The target is a ferredoxin from Bacteria candidate phyla.

Target sequence: MDTEKIKIGKLMIDRNLCIGAASCIAVAPSTFELDPDNKAVLRRKAMPPTSDATARADLEDQGVDDEMLLLAAKSCPTQAIIVYDEEGKQIYP

Starting nanobody, with both chains numbered sequentially: QVQLVESGGGLVQAGGSLRLSCVVSGSTISTNDVGWYRQAPGKQRELVAAISSSGRTAYVDSVKGRFTISKDNAKKTVYLQMNSLKPEDTADYFCNLFGGGPRRENVWGQGTQVTVSS

In silico complex, binder last:
Amino acid sequence: MDTEKIKIGKLMIDRNLCIGAASCIAVAPSTFELDPDNKAVLRRKAMPPTSDATARADLEDQGVDDEMLLLAAKSCPTQAIIVYDEEGKQIYP
Amino acid sequence: QVQLVESGGGLVQAGGSLRLSCVVSGSTISTNDVGWYRQAPGKQRELVAAISSSGRTAYVDSVKGRFTISKDNAKKTVYLQMNSLKPEDTADYFCNLFGGGPRRENVWGQGTQVTVSS
Repeated sequence: MDTEKIKIGKLMIDRNLCIGAASCIAVAPSTFELDPDNKAVLRRKAMPPTSDATARADLEDQGVDDEMLLLAAKSCPTQAIIVYDEEGKQIYP
Repeated sequence: QVQLVESGGGLVQAGGSLRLSCVVSGSTISTNDVGWYRQAPGKQRELVAAISSSGRTAYVDSVKGRFTISKDNAKKTVYLQMNSLKPEDTADYFCNLFGGGPRRENVWGQGTQVTVSS
């Protein structure tokens, strides 16, 4: 039985866990940036970046695939990036 | 238990090359993502390069074109080929199996020191 590919529905960043390691930016620079407090935030279409839950459709760059977004989240050494599927179920961590 | 063991570090002159190896035991790298990180004295640990289970790669800008991450699933080994080394690359290098522990925690190796002399 083949495993279906993960489809990401939304992401958020736990600012309390983020230490500014910037690994997510290195992996997905069109999706993540550091804010003035040295915390990772999600880049959004026509809106300020945020750590709040952001639907995949609202992300600035729609061309980054789910595998690379997940790799970016996994690269965070403190697991501060939380990933949800299209049904709202947390799939990482 | 899951263990990662790095090797291949050493002293090298600027412009030189080193190849680091990270051997994973107690798990697989065909289904897990792996990253190479480095930590210089007095600095926080930073990502250098990552490779997904399917072989997709990412690099920090400071090493693009100079470093190459690769893997051999059968040998459970992840490599970091480091070319055109600079003194700024001096650091302790660690591999990390992303979420590879029994409670999905990160599993780190003990590191291998790379020293680049001018």

All structures and binding effects here come from computation rather than measurement.

What happens with phenylalanine in place of the binder's Ala50 and leucine in place of both Ala58 and Tyr59? The alanines rest on the target's Leu71 and Val27, respectively, and the tyrosine grazes its Ala26.

Result: This variant is predicted to be very damaging. No reliable binding arrangement emerges, perhaps because the alanine sites lack room for larger side chains.

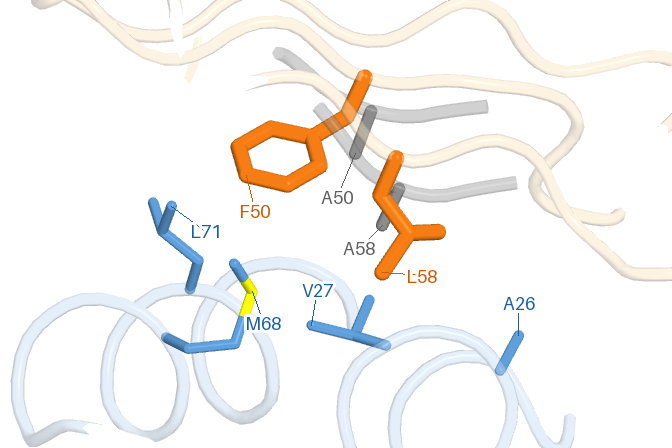
Leucine at binder position 58 and phenylalanine at 50 (old side chains gray, new orange), with target Val27 and Leu71 (blue). Throughout, dashed lines are the polar contacts of just the one model drawn; a bond that most other predictions lack is treated as absent in the text.

How does the starting binder fare with phenylalanine in place of Ala58, tyrosine in place of Phe98 and asparagine in place of Arg104? Ala58 touches target Val27, Phe98 lies against target Leu71, Lys74 and Ser75, and Arg104's backbone hydrogen-bonds to target Gln79.

Result: The substitutions are expected to hurt badly. Those contacts survive, and Phe58 also reaches target Ala26 and Met68, but binder Ser52 and Val60 lose their packing on target Leu71 and Ala26. The new ring may wedge the surfaces apart.

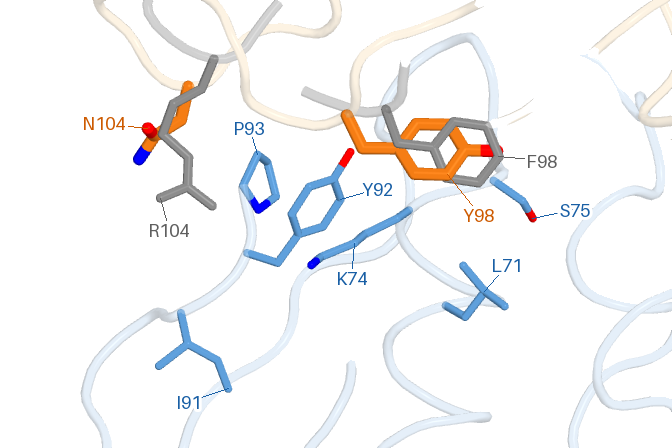
Tyrosine at binder position 98 and asparagine at 104, with target Leu71, Lys74 and Pro93.

What about aspartate in place of Ser52, lysine in place of Ala58 and proline in place of Phe98? Ser52 hydrogen-bonds to target Glu67, while the other two cover target Val27, Leu71, Lys74 and Ser75.

Result: Severe damage is predicted, with no dependable complex. Aspartate may repel Glu67, and proline removes a broad packing surface.

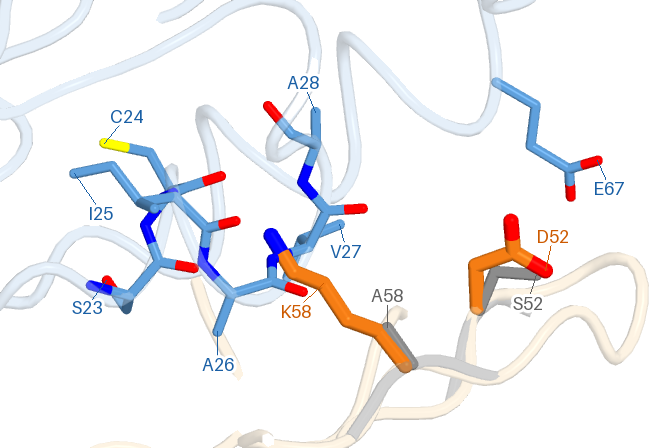
Lysine at binder position 58 and aspartate at 52, overlaid on the earlier pose, with target Val27 and Glu67.

What follows from phenylalanine in place of Ile51, aspartate in place of Ser54 and aspartate in place of Glu105? Ser54 hydrogen-bonds to target Glu67; Ile51 and Glu105 only brush target Leu71 and Gln79.

Result: This combination is expected to hurt greatly. The binder's placement becomes uncertain, possibly because a negative charge again faces Glu67.

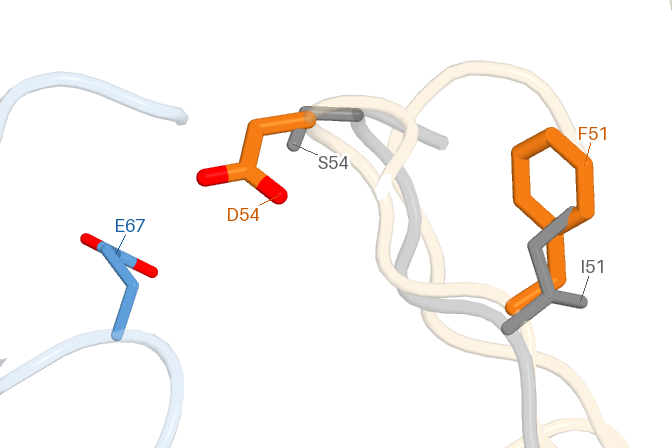
Aspartate at binder position 54 and phenylalanine at 51, with target Glu67.

What is the effect of leucine in place of Asp33, serine in place of Ala50 and tyrosine in place of Thr57? Asp33 forms a salt bridge with target Lys74 and, like Ala50, touches target Leu71. Thr57 grazes target Met68.

Result: The variant is predicted to be highly damaging and cannot be placed reliably. Losing the salt bridge is a plausible contributor.

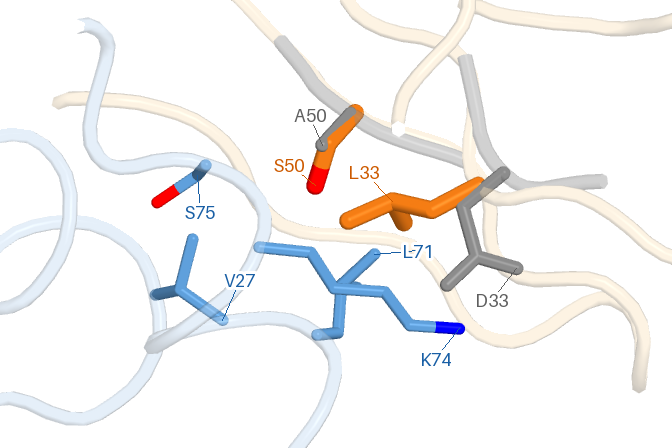
Leucine at binder position 33 and serine at 50, overlaid on the earlier pose, with target Leu71 and Lys74.

In the binder's CDR3 loop, what comes of alanine in place of Gly99, leucine in place of Gly101 and tyrosine in place of Pro102? None of the three touches the target consistently.

Result: These substitutions are expected to help, and the variant becomes the best design so far. Leu101 settles against target Ile6 and Ile91, Ala99 and Tyr102 make glancing contacts, and binder Arg104 gains a hydrogen bond to the backbone of target Pro93. Burying more nonpolar surface probably contributes, as may having fewer flexible glycines.

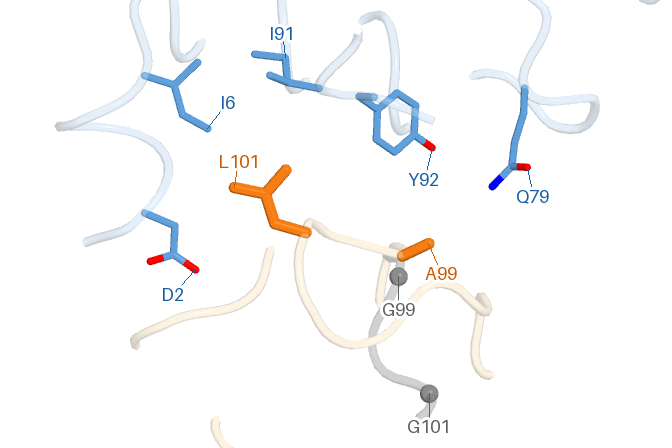
Leucine at binder position 101 and alanine at 99, the old binder overlaid on the new pose, with target Ile6, Ile91 and Tyr92.

Building on that design, what about arginine in place of Ser54, proline in place of Gly100 and serine in place of Arg103? Ser54 hydrogen-bonds to target Glu67, Gly100 brushes target Lys74, and Arg103 has no lasting partner.

Result: The set is predicted to be advantageous and is carried forward. Arg54 lies against Glu67, though near the target's like-charged Lys5. Pro100 and Ser103 skim target Tyr92. Binder Tyr102 now packs against target Ile91, their backbones hydrogen-bonded, and binder Arg56 adds packing on Glu67, while Arg104 loses its bond to target Pro93. Proline may stiffen the loop in a useful shape, but no substitution is tested alone.

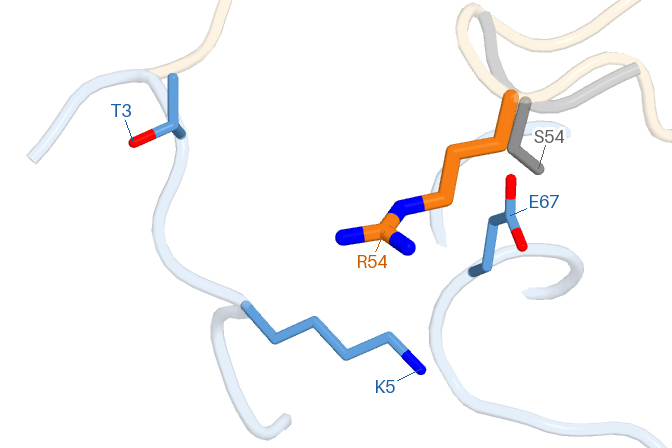
Arginine at binder position 54, with target Lys5 and Glu67.

How does this design respond to isoleucine in place of Arg54, methionine in place of Tyr59 and histidine in place of Ser103? Arg54 rests on target Glu67, Tyr59 grazes target Ala26, and Ser103 skims target Tyr92 and Pro93.

Result: The change is expected to hurt. Ile54 scarcely reaches Glu67 while the other light contacts persist, so reduced packing there may be responsible.

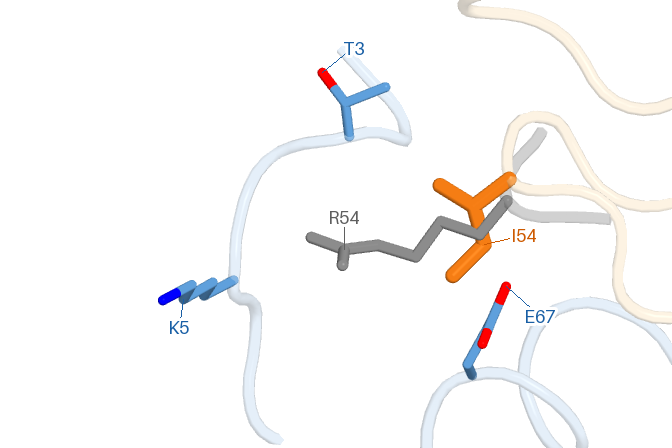
Isoleucine at binder position 54, with target Lys5 and Glu67.

What happens with threonine in place of Asp33, asparagine in place of Arg54 and isoleucine in place of Leu101? In the best design so far, Asp33 pairs with target Lys74, Arg54 touches target Glu67, and Leu101 nestles among target Ile6, Leu70 and Tyr92.

Result: Heavy damage is predicted, and no trustworthy complex emerges. Threonine cannot supply the salt bridge, and isoleucine's branching may fit the nonpolar patch poorly.

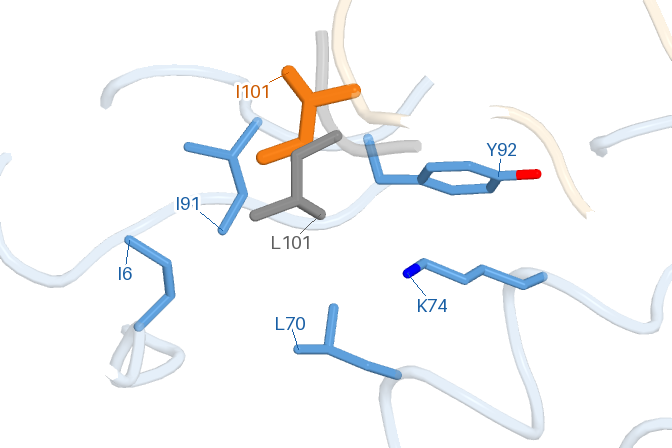
Isoleucine at binder position 101, overlaid on the earlier pose, with target Ile6, Leu70 and Tyr92.

What about leucine in place of Asp33, aspartate in place of Ser103 and lysine in place of Arg104? Asp33 pairs with target Lys74, Ser103 skims target Tyr92 and Pro93, and Arg104 contacts target Gln79 and Pro93.

Result: This is expected to hurt severely. The binder shifts, with Leu33 meeting target Thr3, Glu67 and Leu71 while positions 103 and 104 disengage. Binder Tyr37 and Ser52 lose hydrogen bonds to target Ser75 and Glu67, and binder Leu47 leaves target Ser23. The lost salt bridge may have helped set the orientation.

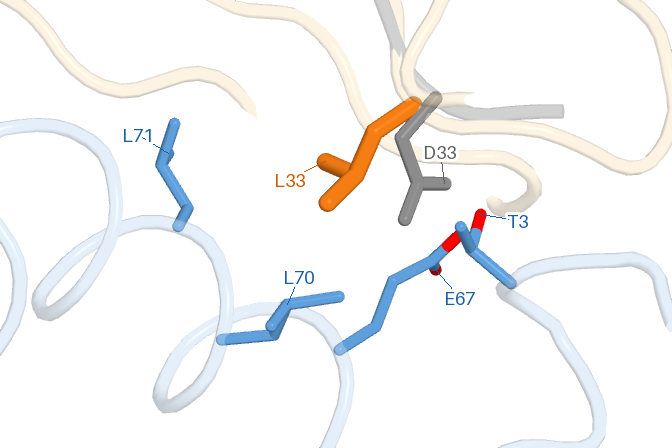
Leucine at binder position 33, the old binder overlaid on the new pose, with target Thr3, Glu67 and Leu71.

What if leucine in place of Asp33 comes with threonine in place of Arg56 and tyrosine in place of Arg104? Arg56 forms salt bridges with target Asp65 and Glu67; the others contact target Leu71, Lys74, Gln79 and Pro93.

Result: The variant is predicted to be very damaging. It finds no convincing position, plausibly because salt bridges disappear from two loops at once.

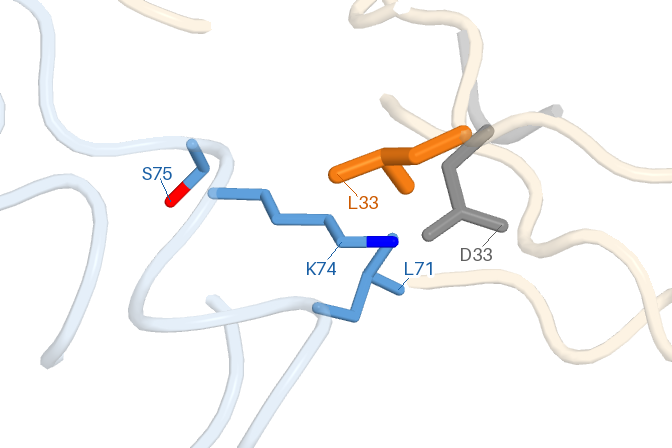
Leucine at binder position 33, overlaid on the earlier pose, with target Leu71 and Lys74.

What follows from arginine in place of Tyr59, threonine in place of Tyr102 and glycine in place of Ser103? Tyr102 lies against target Lys89 and Ile91, bonding to the latter's backbone; the other two touch only lightly.

Result: These substitutions are predicted to be damaging. Arg59 still grazes target Ala26, but positions 102 and 103 lose steady contact, and binder Arg104 releases target Gln79 and Pro93. Removing the ring and adding glycine probably loosens the loop.

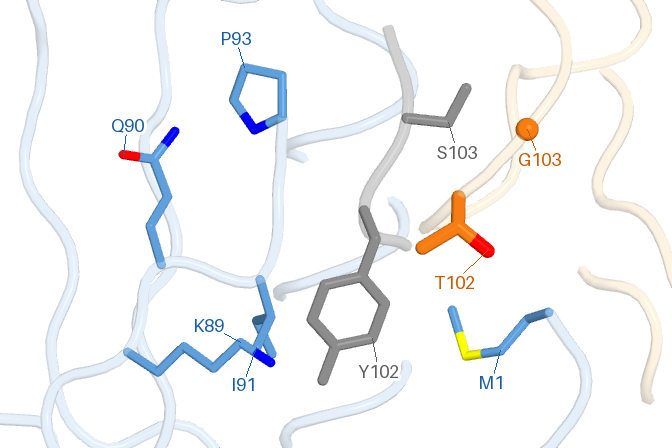
Threonine at binder position 102 and glycine at 103, with target Lys89, Ile91 and Pro93.

How about threonine in place of Asp33, tyrosine in place of Phe98 and glutamate in place of Leu101? Asp33 and Phe98 both contact target Leu71 and Lys74, and Leu101 covers target Ile6, Leu70 and Tyr92.

Result: They are expected to hurt greatly, leaving the binding geometry unresolved. Likely costs are the missing salt bridge and a charge facing nonpolar residues.

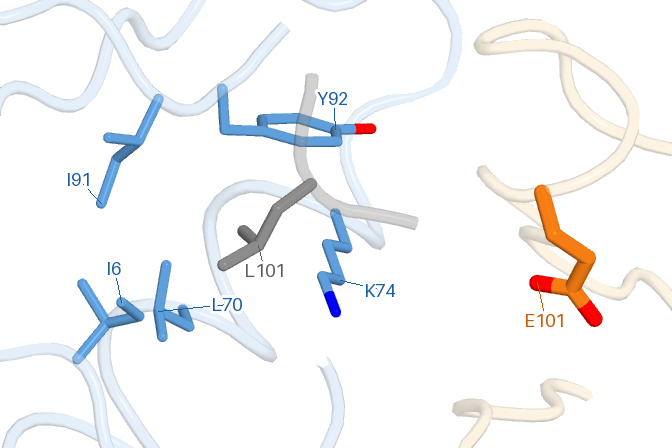
Glutamate at binder position 101, overlaid on the earlier pose, with target Ile6, Leu70 and Tyr92.

What comes of proline in place of Asp33, lysine in place of Ser52 and phenylalanine in place of Arg104? These make polar contacts with target Lys74, Glu67 and Gln79, respectively.

Result: The predicted damage is large, with no reliable arrangement. Proline removes the charge opposite Lys74, and lysine may be too long for the serine's site despite complementing Glu67.

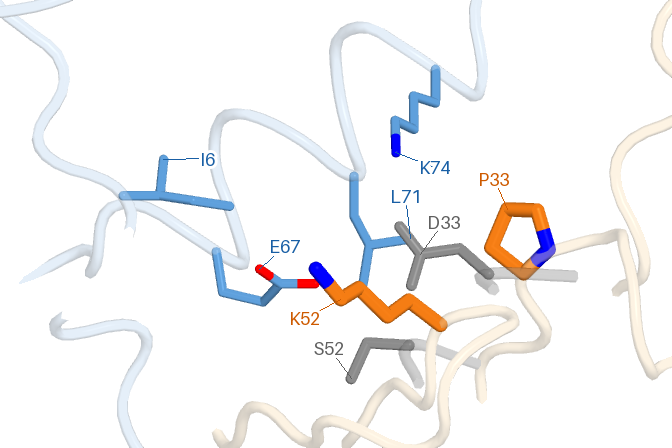
Lysine at binder position 52 and proline at 33, with target Glu67, Leu71 and Lys74.

What is the effect of phenylalanine in place of Arg56, lysine in place of Pro100 and serine in place of Tyr102? Arg56 pairs with target Asp65 and Glu67, Pro100 brushes target Tyr92, and Tyr102 holds target Lys89 and Ile91.

Result: This variant is expected to hurt badly. Phe56 packs against target Glu67 and Met68 without salt bridges, Lys100 grazes target Lys74, and binder Ser102 and Arg104 lose their hold. Binder Arg54 gains a salt bridge to Glu67, apparently too little compensation, while binder Asp33 now sits near that same negative charge.

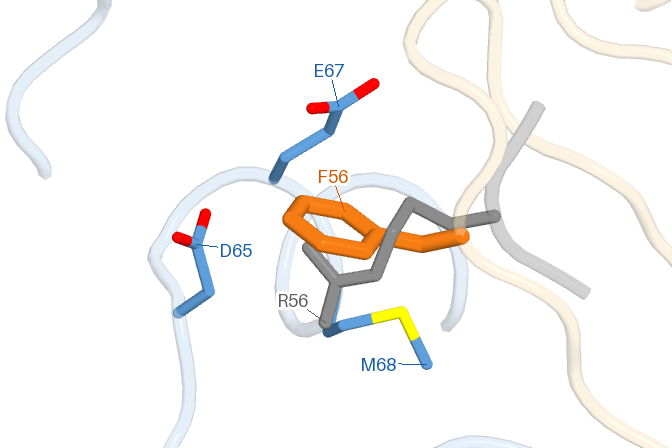
Phenylalanine at binder position 56, with target Asp65, Glu67 and Met68.

What happens with phenylalanine in place of both Tyr59 and Tyr102, and arginine in place of Leu101? Tyr59 grazes target Ala26, Tyr102 holds target Lys89 and Ile91, and Leu101 covers the patch around target Ile6.

Result: The combination is predicted to be damaging. Arg101 leaves the patch for target Met1 and Ile91, bonding to the latter's backbone but approaching the target's positive Lys89. Both phenylalanines touch only lightly, and binder Ala50 loses target Leu71. Lost nonpolar packing probably outweighs the new bond.

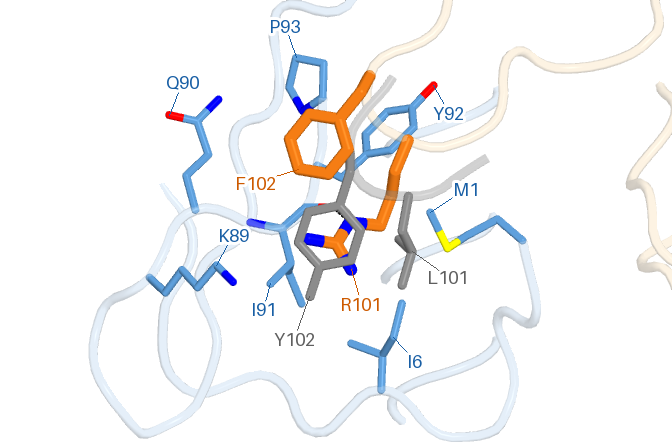
Arginine at binder position 101 and phenylalanine at 102, with target Met1, Ile6, Lys89 and Ile91.

The best design overall combines Ala99, Leu101 and Tyr102 with Arg54, Pro100 and Ser103, and is predicted to be far better than the start.

Final sequence: QVQLVESGGGLVQAGGSLRLSCVVSGSTISTNDVGWYRQAPGKQRELVAAISSRGRTAYVDSVKGRFTISKDNAKKTVYLQMNSLKPEDTADYFCNLFAPLYSRENVWGQGTQVTVSS

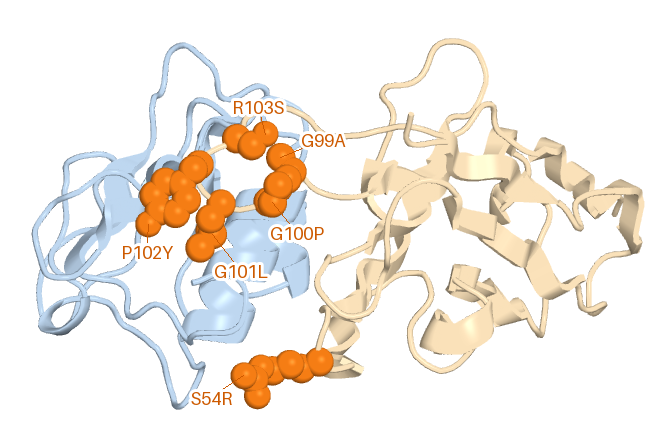
The final complex, target pale blue and binder pale orange, with substituted side chains as orange spheres.

For this target, the predictions favor complementary charges around snug packing: binder Asp33 opposite target Lys74, and binder Arg56 opposite target Asp65 and Glu67. They favor small binder residues at 50 and 58 against target Leu71 and Val27, a small hydrogen-bond donor at 52, and phenylalanine at 98. The binder's framework adds Tyr37, Leu47 and Val60 against target Ser75, Ser23 and Ala26.

In CDR3, they favor leucine at 101 on the target's Ile6, Leu70 and Tyr92, tyrosine at 102 along its Lys89 and Ile91, and arginine at 104 beside its Gln79 and Pro93. They disfavor variants that remove the binder's salt bridges, crowd positions 50, 52 or 58, put acids beside target Glu67, or charge position 101. Because substitutions always come in groups here, each single-position preference remains an inference.